# Swapping side chains in a nanobody against a HicA toxin

The target is an addiction module toxin of the HicA family.

Target sequence: MPVSGKEFCRVLSQNGWYLARVSGSHHIYKHEDLNKIATIPIHGSRDLRYGTYKKLLKDTGLTEDDF

Starting nanobody (numbered sequentially, not by an antibody scheme): QVQLVETGGGLVQPGGSLRLSCTASGFTKKLNFLTWYRQAPGKQRELVAVISYGGNLINYTDSVRGRFTISRDNTKNMVYLQMNSLKPEDTAVYYCNVRGNDSWGQGTQVTVSS

Structure prediction before any mutation:
């Protein structure tokens, strides 16, 4: 089940991702060990769209039960 | 407290292979981003390889890329490091860990020498 962008970012931070910069509504996270970037759209407390949520799970290595 | 036990080290000739294993226990949440590190005498511990819980994100330090393969078995809570084409420069104590865990295992010694 999708979560908000804010919640996604909170869990990202618990898994080795850090906030590198903010560009408008987009929060850009980096993972030091993976040398990867993830961009999380933040729209208040609104849940991520399902497709975006699933893509972000794959891009970040998080799974549904991380939430 | 997460506990990690490394096994599989040994003495091997240059060009040889070893497979390291790491068993994790004592965790209450699944372990994401299991990582192999190594530490040679007089050097700082360095990252060797990292793997996500689902196995879809993997990275290696440049000096081992193409020679080492990290994998994991989530049903056994194990992570592996297949080390091929070993070089004397790979000689180190190898450790596994997970981000945020301050407890380290004893490590397993890998010695590559002719």
């Amino acid at each position: 089940m999708p979560v908000s962008g804010k919640e996604f970012c909170r869990v990202l931070s618990q898994n080795g991702w850090y906030l590198a910069r903010v560009s408008g509504s987009h929060h850009i996270y980096k993972h030091e060990d993976l040398n990867k970037i993830a961009t999380i759209p933040i729209h208040g407390s609104r849940d991520l769209r399902y497709g975006t949520y699933k893509k972000l799970l794959k891009d970040t290595g998080l799974t549904e039960d991380d939430f | 407290q997460v506990q990690l036990v490394e096994t599989g080290g040994g003495l091997v000739q240059p060009g040889g292979s070893l497979r390291l294993s790491c068993t994790a226990s004592g965790f209450t949440k699944k372990l994401n981003f299991l990582t192999w590190y190594r530490q040679a005498p007089g050097k700082q511990r360095e990252l060797v390889a990292v793997i996500s819980y689902g196995g879809n994100l993997i990275n290696y330090t440049d000096s081992v890329r193409g020679r080492f393969t990290i994998s994991r078995d989530n049903t056994k809570n194990m992570v592996y490091l297949q080390m091929n084409s070993l070089k004397p420069e790979d000689t180190a104590v190898y450790y596994c860990n997970v981000r945020g865990n301050d407890s380290w295992g004893q490590g397993t010694q890998v010695t590559v020498s002719s």

All structures and binding changes here come from a prediction model, and none was measured in the lab.

## Leu57→Phe and Asn59→Leu

This CDR2 pair makes the nanobody far less likely to bind, by the model. In the starting design, Leu57 rests against the target's Leu34, Lys36, Thr60 and Gly61, while Asn59 touches target Leu34 and hydrogen-bonds to the backbone of target Asp33. Phenylalanine needs more room, and leucine's side chain cannot make that bond. Either could matter, but the variant has no reliable placement to inspect.

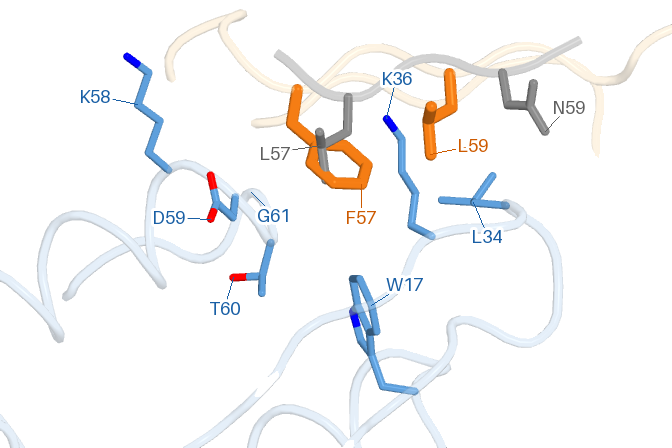
Leu57→Phe and Asn59→Leu near target Leu34, Lys36, Thr60 and Gly61, with old side chains gray, new ones orange and target residues blue. Dashes in these pictures mark polar contacts in a single prediction; the text follows the consensus of the predictions, so the two can differ.

## Ile58→Val and Asn59→Tyr

The calculation disfavors these CDR2 swaps. Ile58 only grazes target Leu34, and valine loses even that. Tyr59 lies against target Asp33, Leu34 and Asn35 but gives up the backbone hydrogen bond. Binder Val50 also leaves target Asp33, and binder Arg99 moves its salt bridge from Asp33 to Glu32. A looser hold on Asp33 may be the cost.

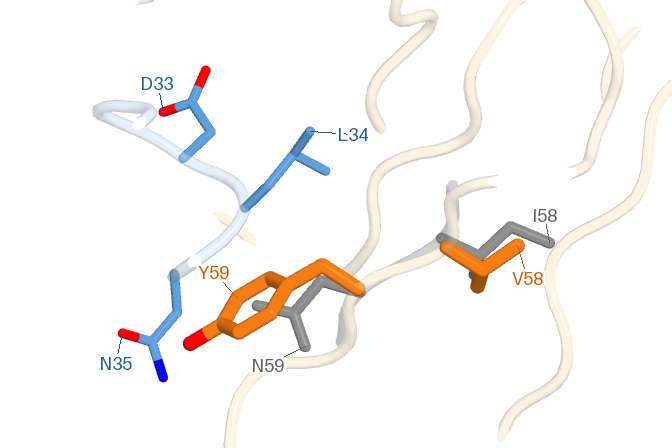
Asn59→Tyr and Ile58→Val beside target Asp33, Leu34 and Asn35.

## Tyr53→Arg

This CDR2 swap is a predicted gain, and the variant becomes the working design. Tyrosine brushes target Thr63, whereas arginine brushes target Asp65. In CDR1, Asn32 gains a hydrogen bond to target Asp66, while Lys30 loses its bonds to target Thr63 and Asp66. A positive charge plausibly suits this acidic end of the target, though such mixed contact changes do not fully explain the gain.

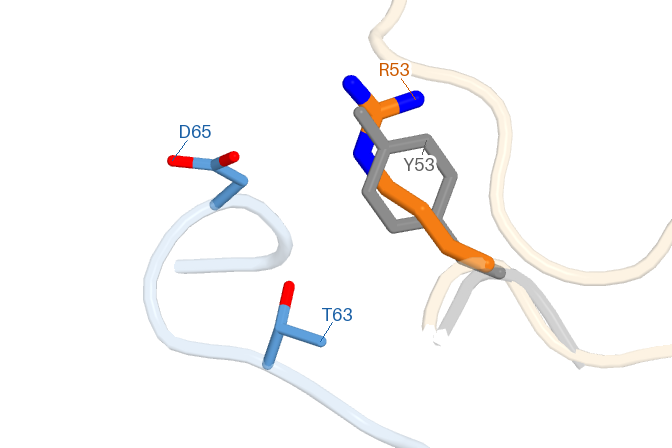
Tyr53→Arg with target Thr63 and Asp65.

## Lys29→Ser and Arg99→Tyr

The modelled interaction gets stronger, and both swaps are carried forward. In CDR1, serine drops Lys29's marginal contact with target Gln14. In CDR3, Tyr99 replaces a salt bridge to target Asp33 with a hydrogen bond, and its ring settles against target Asn15, Gly16 and His31. Binder Arg53 also closes onto target Thr63. Tyrosine's mix of flat surface and polar tip is an attractive explanation, but neither swap is tested alone.

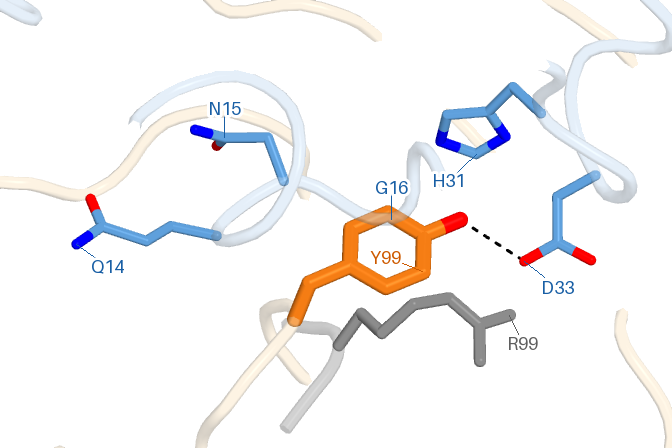
Arg99→Tyr among target Gln14, Asn15, Gly16, His31 and Asp33.

## Arg53→His

Histidine here is predicted to be damaging. In the working design, Arg53 now leans on target Thr63, hydrogen-bonds to it and forms a salt bridge with target Asp66. Histidine keeps only the nonbonded contact with Thr63, and binder Val50 loses touch with target Asp33. Shorter and mostly uncharged, histidine probably lacks the reach and charge that also set arginine apart from the original tyrosine.

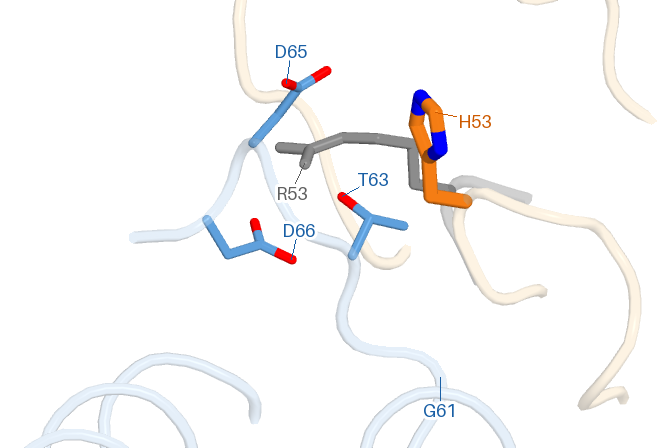
Arg53→His near target Gly61, Thr63, Asp65 and Asp66.

## Asn32→Gln

Lengthening this CDR1 side chain by one carbon brings a predicted loss. Glutamine retains asparagine's contact and hydrogen bond with target Asp66, and additionally reaches target Asn15. However, binder Arg53 loses its hydrogen bond to target Thr63, and binder Leu57 leaves target Lys36. The extra length seems to shift the fit, so a local addition is paid for in CDR2.

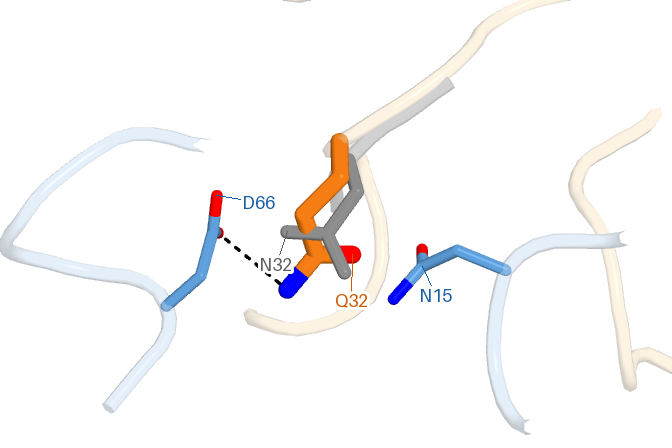
Asn32→Gln with target Asn15 and Asp66.

## Asn32→Gln and Asn56→Tyr

Together these swaps make the modelled interaction much weaker. Gln32 touches target Asn15, Leu62 and Asp66 without the hydrogen bond to Asp66, and the same two CDR2 contacts disappear. Asn56, in CDR2, hydrogen-bonds to the backbone of target Lys58, whereas tyrosine finds no lasting partner. Because the loss exceeds that with Gln32 alone, the small amide at 56 appears to matter.

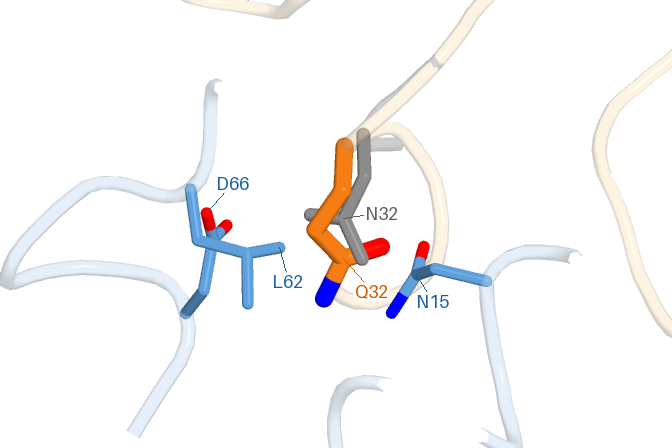
Asn32→Gln near target Asn15, Leu62 and Asp66.

## Asn32→Lys and Tyr99→Gln

The calculation strongly disfavors this variant. Lys32 trades asparagine's hydrogen bond to target Asp66 for a salt bridge and also bonds to target Asn15. Gln99 stays against target Asn15 and Gly16 but loses His31 and the hydrogen bond to Asp33. Binder Phe33 parts from target Gly61. Whichever swap is responsible, a new salt bridge does not ensure a better prediction.

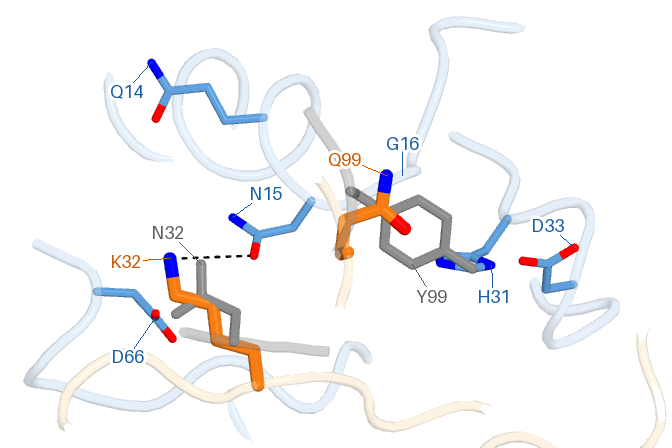
Tyr99→Gln and Asn32→Lys with target Asn15, Gly16, His31, Asp33 and Asp66.

## Asn56→Asp and Tyr99→Arg

A large predicted loss follows. Aspartate lacks asparagine's hydrogen-bond donor, and it merely skims target Lys58 where Asn56 bonded to the backbone. Arg99 forms salt bridges with target Glu32 and Asp33 and still meets Gly16, but surrenders tyrosine's contacts with Asn15 and His31. Charge pairing at an exposed site may be poor compensation, although the two swaps cannot be separated.

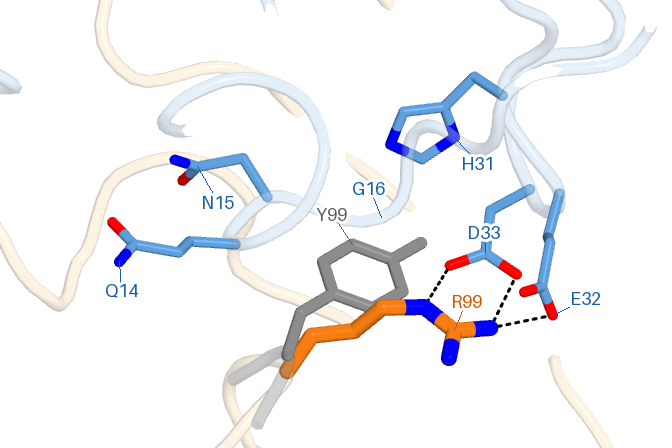
Tyr99→Arg near target Asn15, Gly16, His31, Glu32 and Asp33.

## Val50→Ser, Arg53→Tyr and Leu57→Lys

By the model, this triple CDR2 variant is far less likely to bind. Its position on the target is uncertain, so only the old contacts can guide us. Val50 and Leu57 both provide nonpolar surface against target Leu34, and both become polar. Lys57 could also repel target Lys36, while Tyr53 cannot replace arginine's salt bridge to target Asp66.

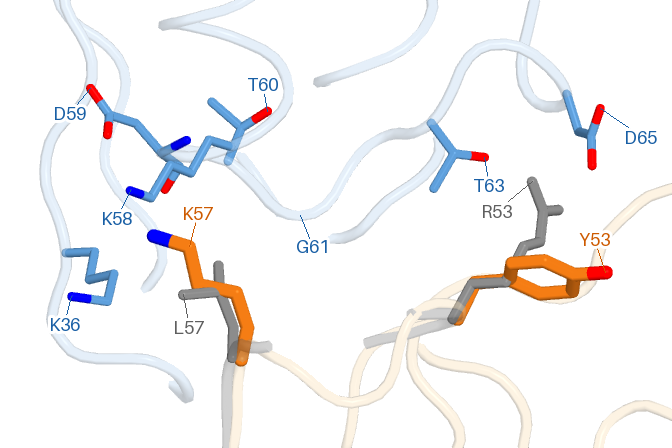
Leu57→Lys and Arg53→Tyr, laid onto the earlier design's pose, with target Lys36, Thr60, Gly61, Thr63 and Asp65.

## Leu57→Phe

On its own, this swap weakens the modelled interaction. Phenylalanine keeps leucine's four target neighbors, Leu34, Lys36, Thr60 and Gly61, and adds Asp59. Yet binder Asn56 loses its hydrogen bond to the target Lys58 backbone, and binder Arg53 no longer rests on target Thr63. The larger ring probably displaces the loop around it.

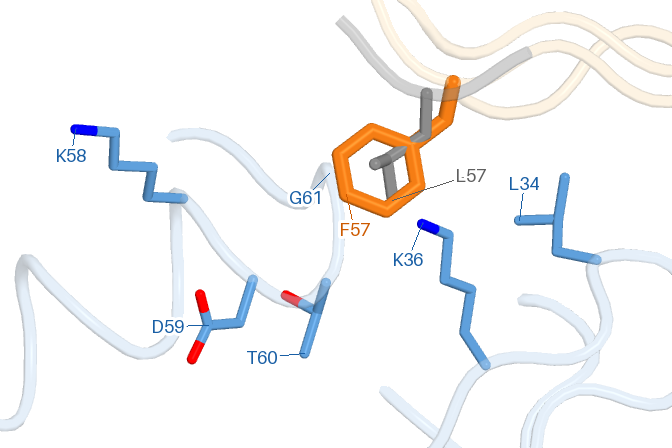
Leu57→Phe among target Leu34, Lys36, Lys58, Asp59, Thr60 and Gly61.

## Lys30→Pro, Val50→Ile and Gly54→Asn

This combination is predicted to be advantageous, and all three swaps enter the working design. Neither lysine nor proline at CDR1 position 30 holds the target at this stage. In CDR2, Ile50 meets target Asp33 and Leu34 just as valine does, and Asn54 adds a faint touch on target Thr63. Isoleucine may fill the space better, or proline may stiffen its loop, but the contacts do not identify the cause.

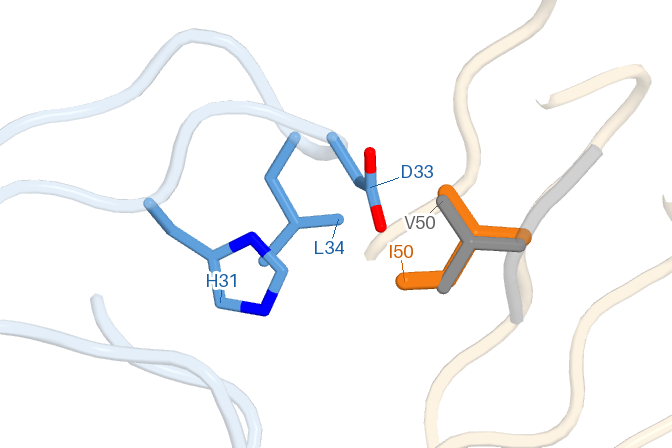
Val50→Ile against target His31, Asp33 and Leu34.

## Phe33→Leu, Asn59→Asp and Tyr99→His

These swaps are predicted to be highly damaging. In CDR1, Phe33 spans target Asn15, Leu34 and Gly61, but leucine reaches only Asn15. Asp59 in the binder loses the hydrogen bond to the target Asp33 backbone. His99 shifts toward target Gln14 and bonds to Glu32 instead of His31 and Asp33. Binder Ser52 gains target Gly61, but Ile50 and Leu57 lose target Asp33 and Leu34, respectively. The hold on that target loop appears to loosen from several sides.

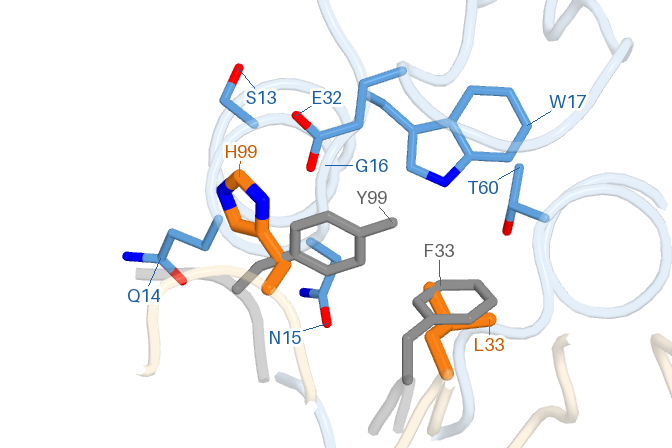
Tyr99→His and Phe33→Leu near target Gln14, Asn15, Gly16, Glu32 and Thr60.

## Ile50→Glu

The calculation strongly disfavors glutamate, and the complex has no dependable arrangement. Ile50 sits against target Asp33 and Leu34. Glutamate would bring a negative charge next to the first and deprive the second of a nonpolar partner, which likely accounts for the result.

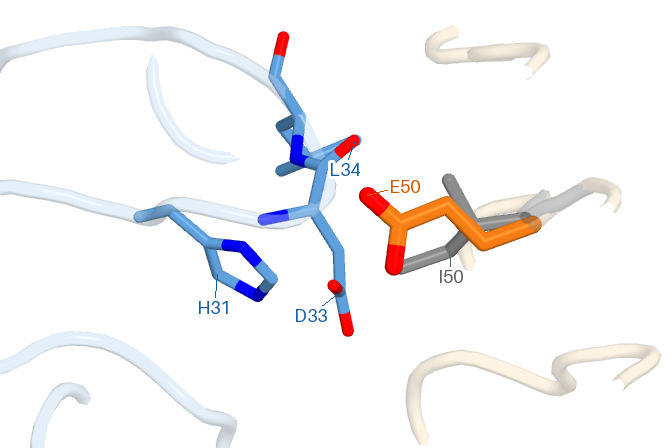
Ile50→Glu, laid onto the earlier design's pose, with target His31, Asp33 and Leu34.

## Asn32→Asp, Ser52→Asn and Tyr99→Phe

Binding becomes much less likely, by the model, which cannot place this variant with confidence. Asn32 donates hydrogen bonds to target Asp66 and the Gly61 backbone; aspartate cannot, and may repel Asp66. Phenylalanine lacks the hydroxyl available to Tyr99 for bonding with target His31 and Asp33. In CDR2, asparagine adds bulk where Ser52 just reaches target Gly61. Any of these could contribute.

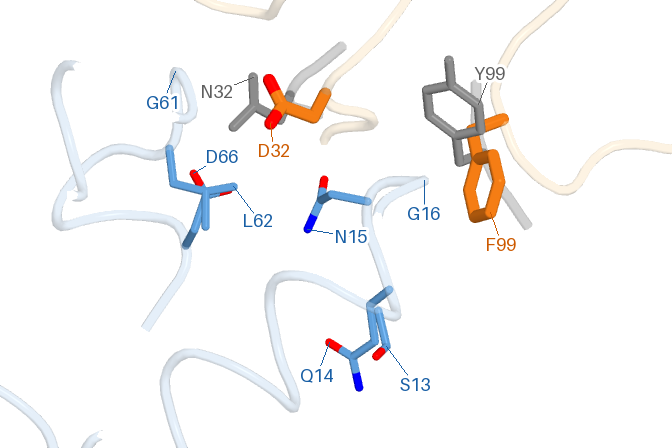
Tyr99→Phe and Asn32→Asp with target Asn15, Gly16, Gly61, Leu62 and Asp66.

## Asn54→Asp

This swap is predicted to be tolerated, with essentially no change, and the working design keeps Asn54. Both side chains only skim target Thr63. Such a peripheral position probably has little to lose from the added charge.

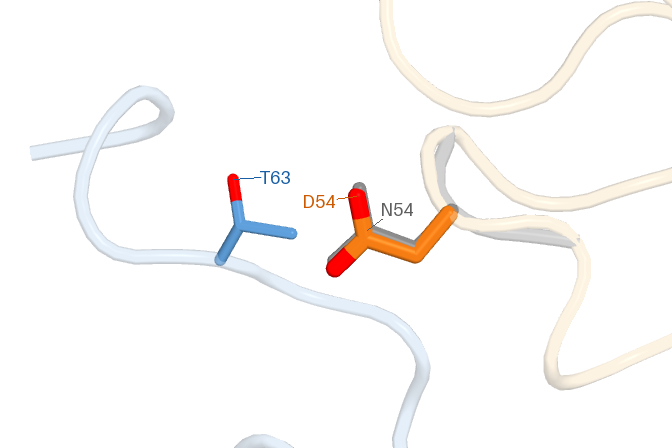
Asn54→Asp beside target Thr63.

## Ile50→Tyr

Tyrosine brings a large predicted loss and leaves the binding geometry unresolved. Its ring is probably too big for the space isoleucine occupies against target Asp33 and Leu34. Taken with glutamate, this suggests that position 50 is sensitive to both size and polarity.

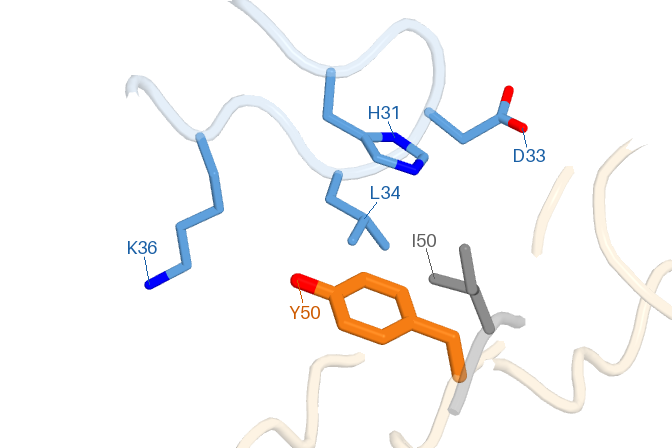
Ile50→Tyr near target His31, Asp33, Leu34 and Lys36.

## The resulting design

The best design overall carries Lys29→Ser, Lys30→Pro, Val50→Ile, Tyr53→Arg, Gly54→Asn and Arg99→Tyr. The model places it confidently and finds it far more likely to bind than the starting nanobody.

Final sequence: QVQLVETGGGLVQPGGSLRLSCTASGFTSPLNFLTWYRQAPGKQRELVAIISRNGNLINYTDSVRGRFTISRDNTKNMVYLQMNSLKPEDTAVYYCNVYGNDSWGQGTQVTVSS

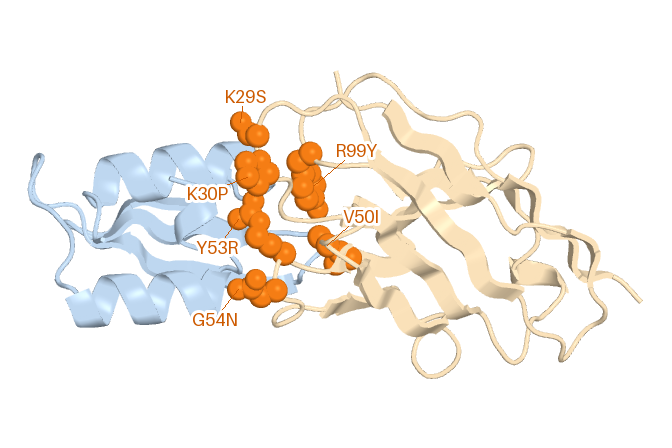
The whole final complex, with the target pale blue, the binder pale orange and side chains that differ from the start as orange spheres.

## What the predictions favor on this target

The target's Asp33–Leu34 loop is central. The predictions favor surrounding it with the binder's nonpolar Phe33, Leu47, Ile50 and Leu57. Position 50 suits a compact, branched side chain, and 57 suits leucine over phenylalanine.

Small amides supply the hydrogen bonds to the target backbone: binder Asn32 to Gly61, Asn56 to Lys58 and Asn59 to Asp33. Asn32 also bonds to target Asp66, where a long, positive Arg53 adds a salt bridge while holding target Thr63. Binder Tyr99 covers target Asn15, Gly16 and His31 and bonds to Asp33. Support for Phe33, Asn59 and Tyr99 comes only from combined swaps, and Leu47 is never varied.

The predictions argue against an acid or a large ring at binder position 50, added bulk at 32, 56 or 57, and losing the positive charge at 53. They also discourage trading established hydrogen bonds and close fit for an extra contact or salt bridge.